The target is an amino acid-binding protein from the Terrabacteria group.

Target sequence: MIKQFNLKVFEEVLGICRLDSNAQVPEWAEGKFLSITRTSDELSIVCSQKHIPQHVKCEGSWRYFRIEGILDFSLIGVLSYLSGLLASQGISIFVISTYDTDYLLIKEQELDKAVAALRAEGHQITIAGG

Starting minibinder sequence: GEIIRGPKDYEAEVEILNPPVKDPKGRLSRAARLTFRRNGEPLPLIIQVIAPNATEAEIEARARAIARNVLEVFAAQ

Co-folded model of the target and the binder:
Amino acid sequence: MIKQFNLKVFEEVLGICRLDSNAQVPEWAEGKFLSITRTSDELSIVCSQKHIPQHVKCEGSWRYFRIEGILDFSLIGVLSYLSGLLASQGISIFVISTYDTDYLLIKEQELDKAVAALRAEGHQITIAGG
Amino acid sequence: GEIIRGPKDYEAEVEILNPPVKDPKGRLSRAARLTFRRNGEPLPLIIQVIAPNATEAEIEARARAIARNVLEVFAAQ
Repeated sequence: MIKQFNLKVFEEVLGICRLDSNAQVPEWAEGKFLSITRTSDELSIVCSQKHIPQHVKCEGSWRYFRIEGILDFSLIGVLSYLSGLLASQGISIFVISTYDTDYLLIKEQELDKAVAALRAEGHQITIAGG
Repeated sequence: GEIIRGPKDYEAEVEILNPPVKDPKGRLSRAARLTFRRNGEPLPLIIQVIAPNATEAEIEARARAIARNVLEVFAAQ
């Protein structure tokens, strides 16, 4: 059964950028949060919005949560549950599953709705001050 | 990418992202992108699975496992 989870929401605002598929990773792609992927169509960078030059095509205003603590479920099960819960409420979600952590990215304007939905299910939400 | 069908007309598409990307620490990382639909209509969820030093088979297997789990969660809603 689903147990209560602790999630930390960060004040840092992220952007999801698109560059040409053959571009080199730019020097400004840095910081505490950094995700880089490539497809045949684009080089995609997720990082702090403040680092992204104004001319770069970017979808901004993303906030993010990190799942905290030890869980009874497999990591895949917890990620799947949270993703499904929020998406079923029409909240747009970008999930990044990395080596040691999972992040759920949510648009700033939907953050309060997401927090409310998680709290309604009994989960704890804390604010990371930076 | 590979289409994985779930119950209640949900489906996932698994796209392995190529070529692998050198991260800022110099590690070669592989990634997969998961997108979801119901009855052909996009759902508002994108999952990117990223793993350093993973083989293509390893990232593919993890991506499939996540996709199947999410499809089950959607069907249980």

None of these binders has been made or assayed; every structure and outcome here is a prediction.

## Trial 1: positions 21, 45 and 65

We begin with V21->S/L45->Q/A65->K, which ranks far lower than the starting binder and yields no reliable model of the complex. Originally, binder V21 lies against target I36, T37 and R38, binder L45 sits on target S83 and I93, and A65 in the binder's helix grazes target I76. A polar glutamine may suit the hydrophobic site at 45 poorly, but we cannot separate the three effects. The start remains the working design.

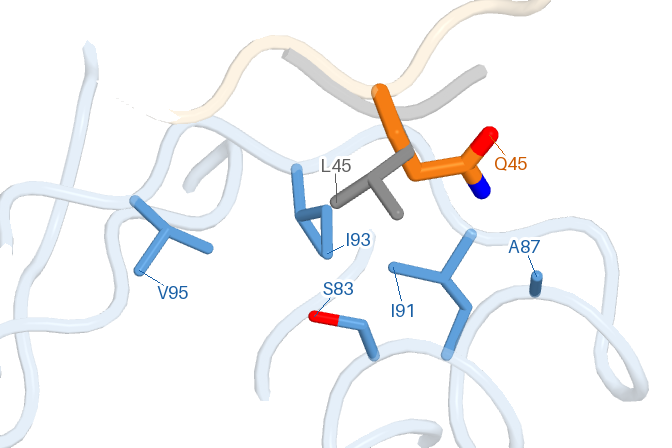
Binder mutation L45->Q near target S83, A87 and I93, with the old side chain gray, the new one orange and target residues blue. Throughout, dashed lines are the polar contacts of just the one model drawn; the text follows the consensus of the predictions, so the two can differ.

## Trial 2: positions 62, 69 and 74

Three helix mutations, R62->K/N69->E/F74->L, come out far behind in the prediction and are dropped. Binder position 62 loses its faint contact with target I76 and S97, and L74 only brushes target A87, where the phenylalanine rested. Yet binder E69 gains packing and hydrogen bonds to target S80 and the G77 backbone. These mixed changes do not explain so large a fall.

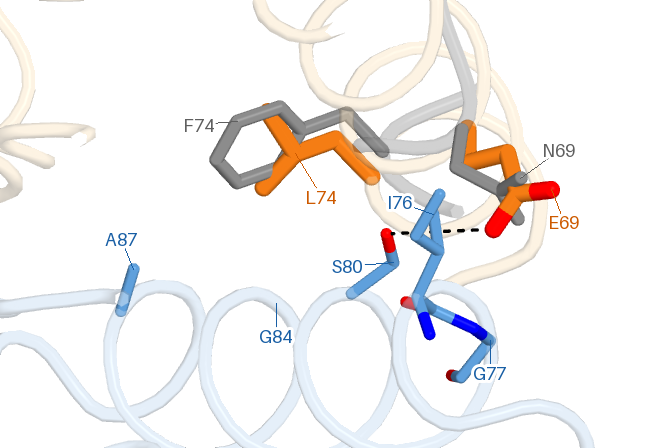
Binder mutations N69->E/F74->L beside target I76, G77, S80, G84 and A87.

## Trial 3: positions 31 and 50

Next is A31->G/I50->E, and it ranks higher. Position 50, on the binder's interface strand, keeps its backbone hydrogen bond to target S97. Its side chain trades packing on target T37 for packing on I96 and a hydrogen bond to S35, which isoleucine cannot make. Binder loop position 31 merely loses a glancing contact with target T37. The new polar bond is a plausible reason, though the glycine may contribute. Both mutations enter the working design.

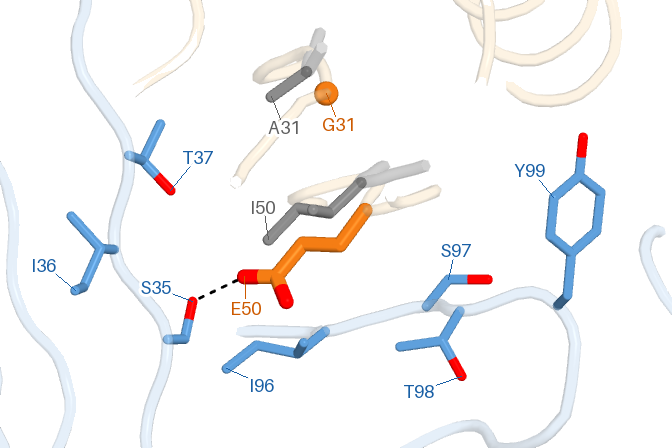
Binder mutations A31->G/I50->E with target S35, T37, I96 and S97.

## Trial 4: positions 62 and 66

Putting two aromatics on the helix, R62->Y/I66->F, is computed to be unfavorable. Binder Y62 hydrogen-bonds to target S97, as the arginine does in the working design, and also leans on target I76. Binder F66 keeps target I76 and L79 and adds S80. More contact brings no benefit, perhaps because the rings crowd the site or the arginine's charge is missed. We keep neither.

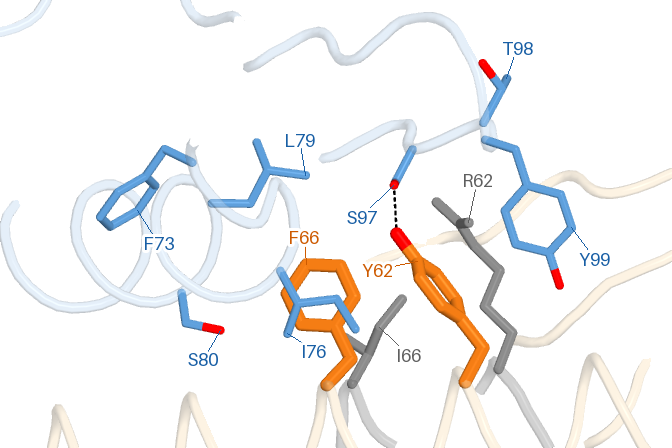
Binder mutations R62->Y/I66->F near target I76, L79, S80 and S97.

## Trial 5: positions 44 and 70

P44->R/V70->K is predicted to be strongly deleterious, and the binder can no longer be placed with confidence. In the working design, P44 nestles against target A87, I91 and S92 and makes a backbone hydrogen bond to target I93, while V70 on the binder's helix rests on target S80. Long, charged side chains probably fit badly in one or both of these compact sites. The pair is discarded.

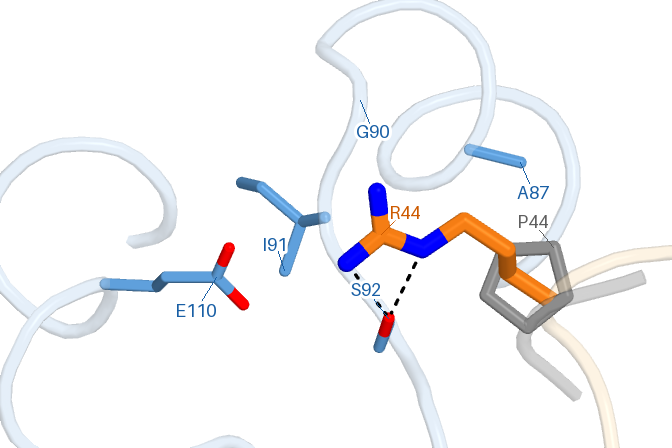
Binder mutation P44->R beside target A87, G90, I91 and S92.

## Trial 6: positions 15, 45 and 70

With E15->N/L45->M/V70->L, the design underperforms badly in silico, so we set it aside. Binder strand position 15 loses only a marginal contact with target T39. Binder M45 still meets target S83 and I93, and binder L70 still meets target S80. The contacts offer little explanation; exact side-chain shape may matter at 45 or 70, even among hydrophobic residues.

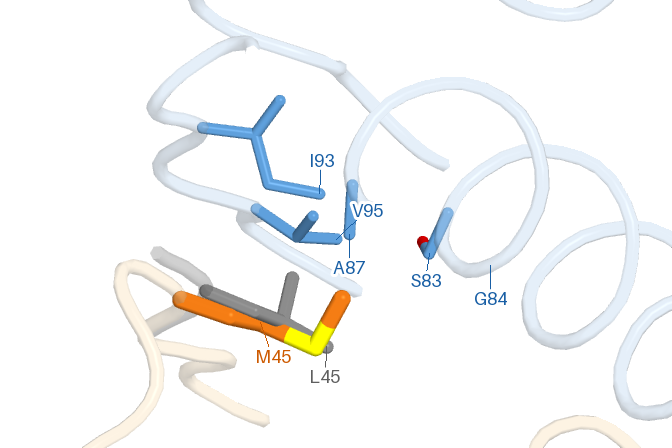
Binder mutation L45->M with target S83, A87, I93 and V95.

## Trial 7: positions 22 and 50

K22->L/E50->P ranks lower. Binder loop position 22 has no lasting target contact either way. Proline at 50 still touches target I96, but it has neither a backbone NH nor a carboxylate, and the hydrogen bonds to target S97 and S35 disappear. Binder L17 also leaves target T37. New hydrogen bonds from binder E15 to the target D41 backbone and binder Q48 to target S44 apparently cannot compensate. The working design stands.

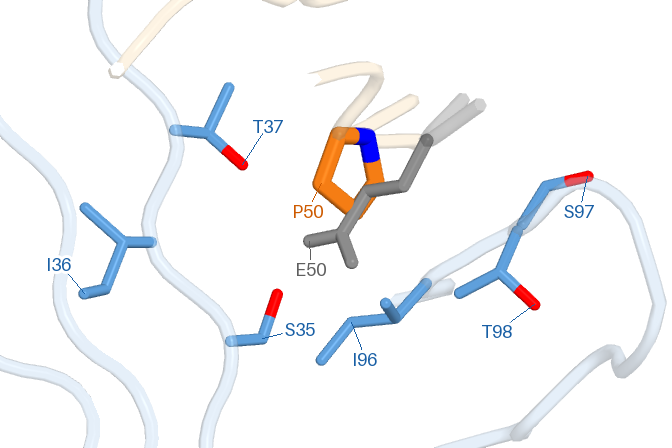
Binder mutation E50->P near target S35, I96 and S97.

## Trial 8: positions 46, 50 and 69

The combination I46->R/E50->I/N69->E comes out behind in the prediction. On the binder's strand, R46 adds a salt bridge to target E59 while preserving its other contacts. Restoring I50 exchanges the target S35 hydrogen bond and I96 contact for packing on T37. Binder E69 settles on target I76, and binder V21 reaches target T37. Since this partly undoes trial 3, losing E50 is a reasonable suspect, as is the change at 69. Nothing carries forward.

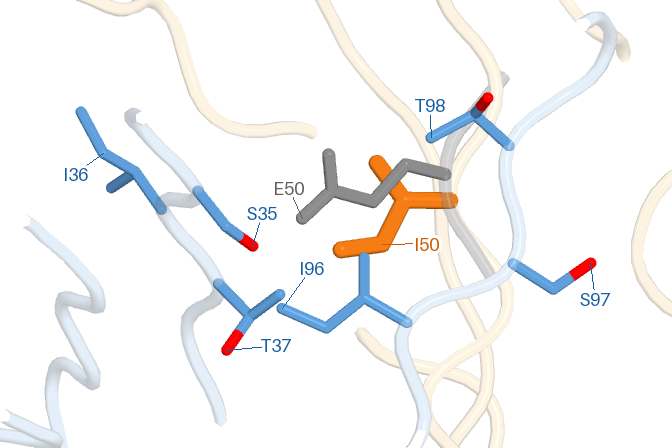
Binder mutation E50->I with target S35, T37, I96 and S97.

## Trial 9: positions 23, 24 and 65

Now take D23->R/P24->L/A65->G, which is computed to be unfavorable and is not kept. In the binder's loop, position 23 loses a slight contact with target V25, and L24 packs there instead. Binder position 65 skims target I76 as before. The cost may be internal: removing a proline loosens a loop, and glycine tends to destabilize a helix.

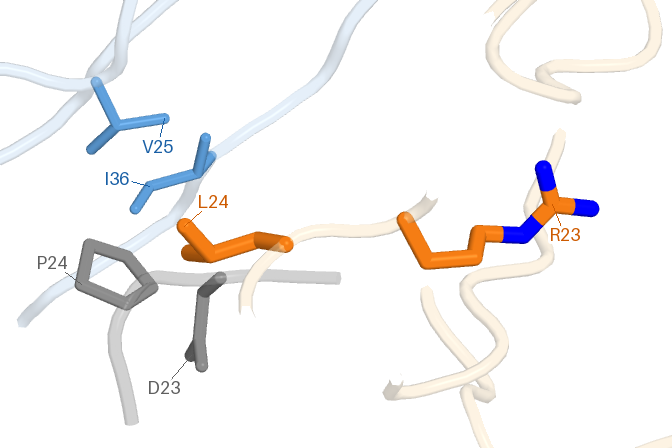
Binder mutations D23->R/P24->L near target V25 and I36, with the old binder superimposed on the new pose.

## Trial 10: positions 45 and 48

Two strand mutations, L45->D/Q48->Y, rank far lower, leaving no dependable bound structure. Aspartate puts a charge where binder L45 covers target S83 and I93. Tyrosine puts a bulky ring where binder Q48 hydrogen-bonds to target S35 and T37 and lies against F94. Either could upset the strand pairing, and this is the second polar replacement at 45 to accompany a lost pose. Both are rejected.

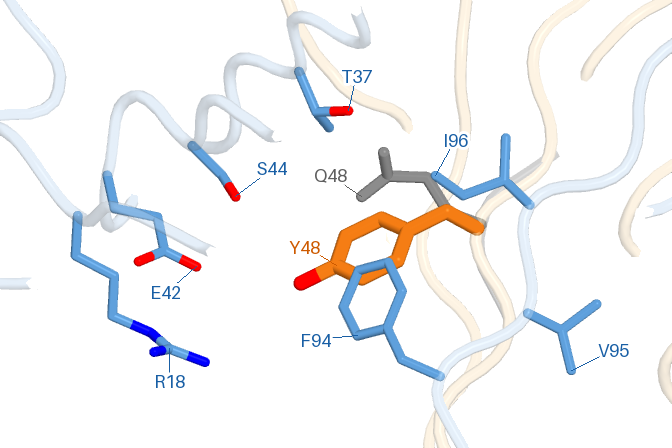
Binder mutation Q48->Y near target T37, S44 and F94, with the variant superimposed on the earlier design's pose.

## Trial 11: positions 48, 62 and 69

Q48->R/R62->K/N69->R underperforms in silico. Binder R48 retains the glutamine's contacts and adds a hydrogen bond to target S44. Binder K62 keeps the bond to target S97 and adds one to the T98 backbone, while binder R69 packs against target S80 and binder I66 gains a backbone hydrogen bond to it. The contacts do not account for the decline, although partly burying new charges could be costly. The working design is unchanged.

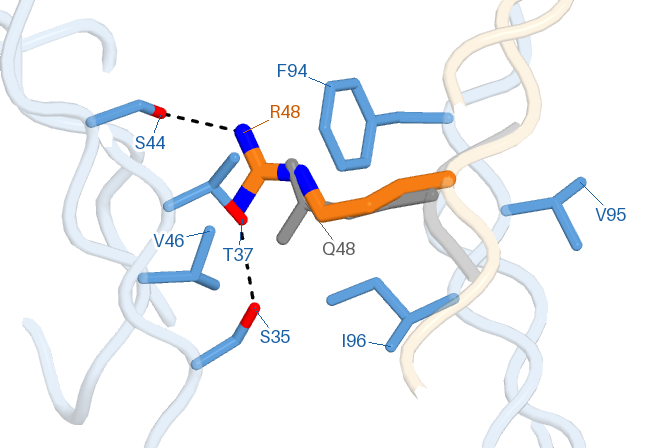
Binder mutation Q48->R with target S35, T37, S44 and F94.

## Trial 12: positions 21, 46 and 62

V21->M/I46->R/R62->P is predicted to be deleterious. There are gains: binder M21 adds target T37 to its I36 contact, binder R46 pairs with target E59, binder K25 and R27 form salt bridges with target D100, and binder P52 meets target Y99. But proline at 62 gives up the hydrogen bond to target S97 and may distort the binder's helix, which could outweigh them all. We leave the set behind.

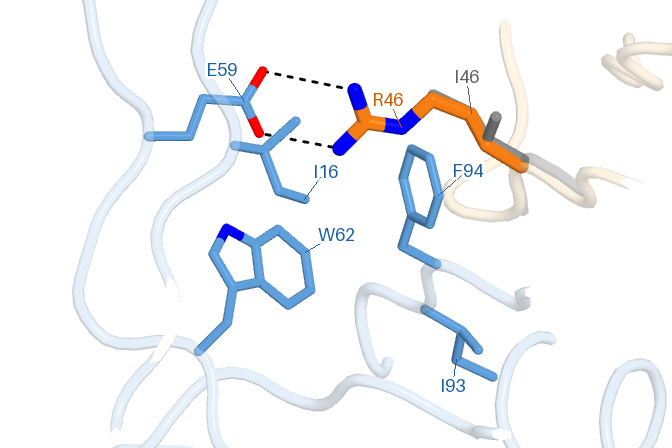
Binder mutation I46->R near target E59, W62 and F94.

## Trial 13: positions 45, 50 and 69

The prediction puts L45->M/E50->F/N69->H far behind, and it is not adopted. Binder M45 keeps the leucine's partners, and binder H69 gains packing on target I76 and S80, plus a hydrogen bond to the latter. Binder F50 holds on to target I96 and S97 but cannot hydrogen-bond to S35. That loss may contribute, and methionine at 45 has now appeared in two large declines.

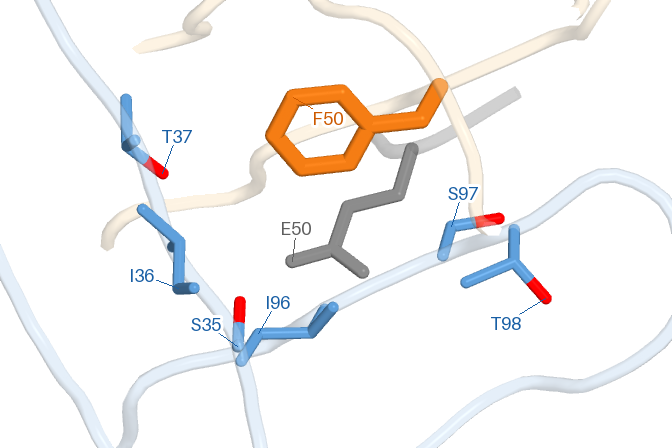
Binder mutation E50->F beside target S35, I96 and S97.

## Trial 14: positions 46, 47 and 62

For I46->R/I47->V/R62->K, the result ranks lower. Binder R46 again bridges to target E59, binder V47 still touches target V95, and binder K62 bonds to target S97 and the T98 backbone. No lost partner explains this. Valine may fill its space less completely, or lysine may be an imperfect substitute for arginine's broad charged group. We stay with the working design.

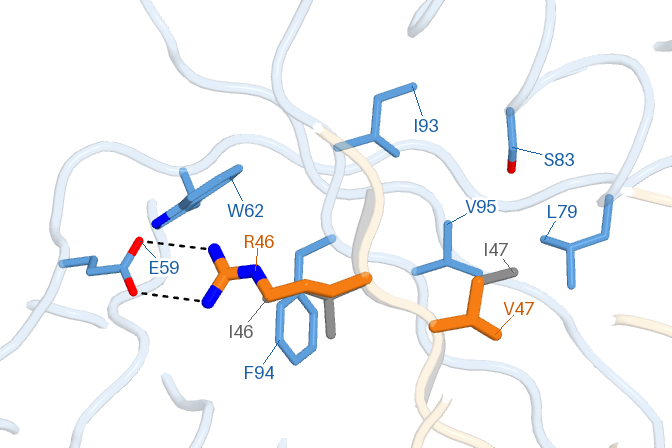
Binder mutations I46->R/I47->V with target E59, L79, F94 and V95.

## Trial 15: positions 47 and 69

I47->L/N69->Y is computed to be highly unfavorable, so both are dropped. Binder L47 still contacts target V95, and binder Y69 packs across target I76, G77 and S80, which the asparagine only grazed. Leucine favors strands less than isoleucine does, and a large ring might wedge the helices apart, but the contacts establish neither explanation.

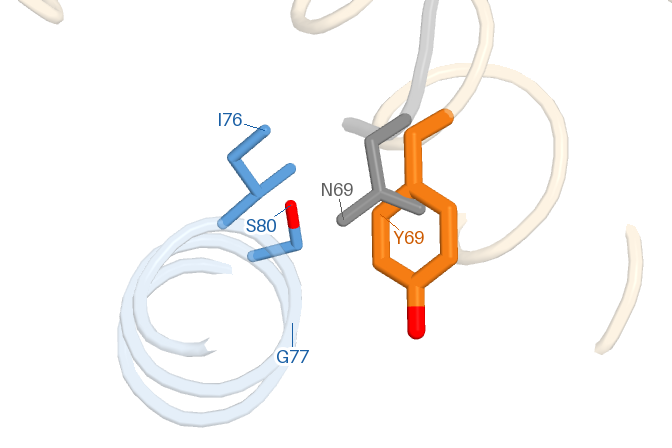
Binder mutation N69->Y against target I76, G77 and S80.

## Trial 16: positions 21, 46 and 74

V21->S/I46->R/F74->L outperforms the working design in silico. Binder R46 forms its salt bridge with target E59 while keeping the packing on target F94 and the backbone bonds to I93 and V95. Binder S21 lets go of target I36, whose backbone now pairs with binder S29. Binder L74 keeps target G84 but loses A87, and binder Q77 gains target L85.

Each of these mutations has appeared in a losing set, so its companions matter. The salt bridge and the new loop pairing plausibly help, but neither is isolated. All three mutations join the working design.

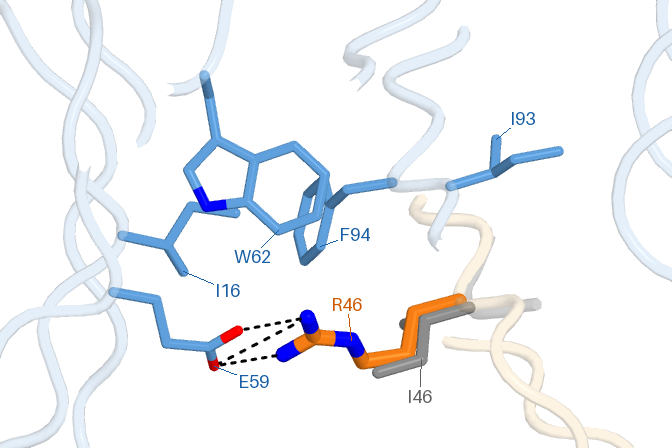
Binder mutation I46->R with target E59, I93 and F94.

## Trial 17: positions 29, 46 and 73

S29->L/R46->L/V73->I comes out far behind in the prediction and is discarded. Binder L29 loses its hydrogen bonds to target I36, and binder L46 keeps target F94 but forfeits the E59 salt bridge. Binder I73 adds target S80 to Y81 and G84. Elsewhere, binder R27, P44 and R62 lose contacts with target A29, G90 and T98, respectively. This supports a role for the polar contacts gained in trial 16, without telling us which matters most.

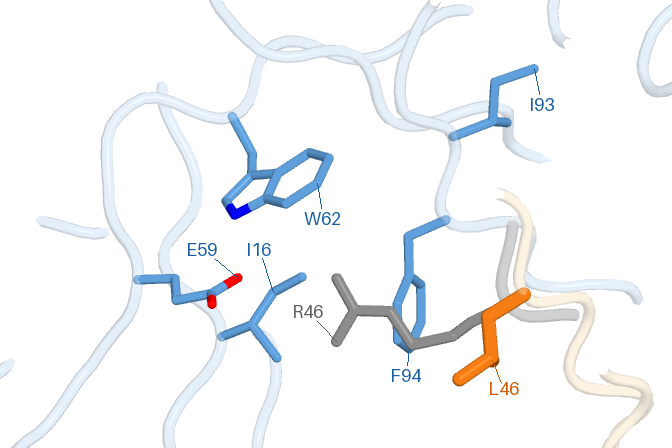
Binder mutation R46->L near target E59, I93 and F94.

## What the predictions favor

The best design overall comes from trial 16. It carries V21->S/A31->G/I46->R/I50->E/F74->L, ranks far higher than the start and has a confidently predicted interface.

Final sequence: GEIIRGPKDYEAEVEILNPPSKDPKGRLSRGARLTFRRNGEPLPLRIQVEAPNATEAEIEARARAIARNVLEVLAAQ

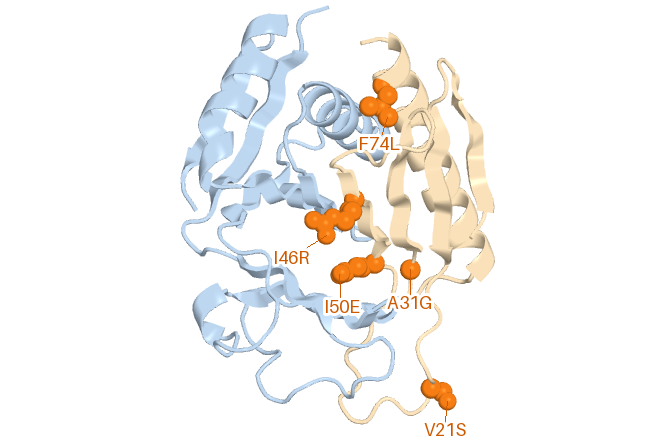
The whole final complex, with the target pale blue, the binder pale orange and side chains that differ from the start as orange spheres.

The predictions favor a binder strand whose backbone, at positions 44, 46, 48 and 50, pairs with target I93, V95 and S97. Binder P44, L45 and I47 supply compact hydrophobic packing. The strand's other face favors long side chains with polar tips: R46 reaches target E59 across F94, Q48 bonds to target S35 and T37, and E50 bonds to target S35.

Along the binder's helix, aliphatic I66, V70, V73 and L74 cover the target helix from I76 to G84, while binder R62 engages target S97, T98 and D102. In the loop, a small polar S29 pairs with target I36. Salt bridges from binder K25 and R33 to target E27 and E42, respectively, extend the interface.

Because the mutations always come in groups, the warnings are inferences. The predictions argue against long charged residues at binder positions 44 and 70, proline at 50 or 62, and bulkier residues at 48 or 69. Even conservative swaps at 45, 47 and 62 appear only in designs that rank lower. What they favor is preserving the backbone pairing and the hydrophobic fit, and adding polar groups where the target offers a matching partner.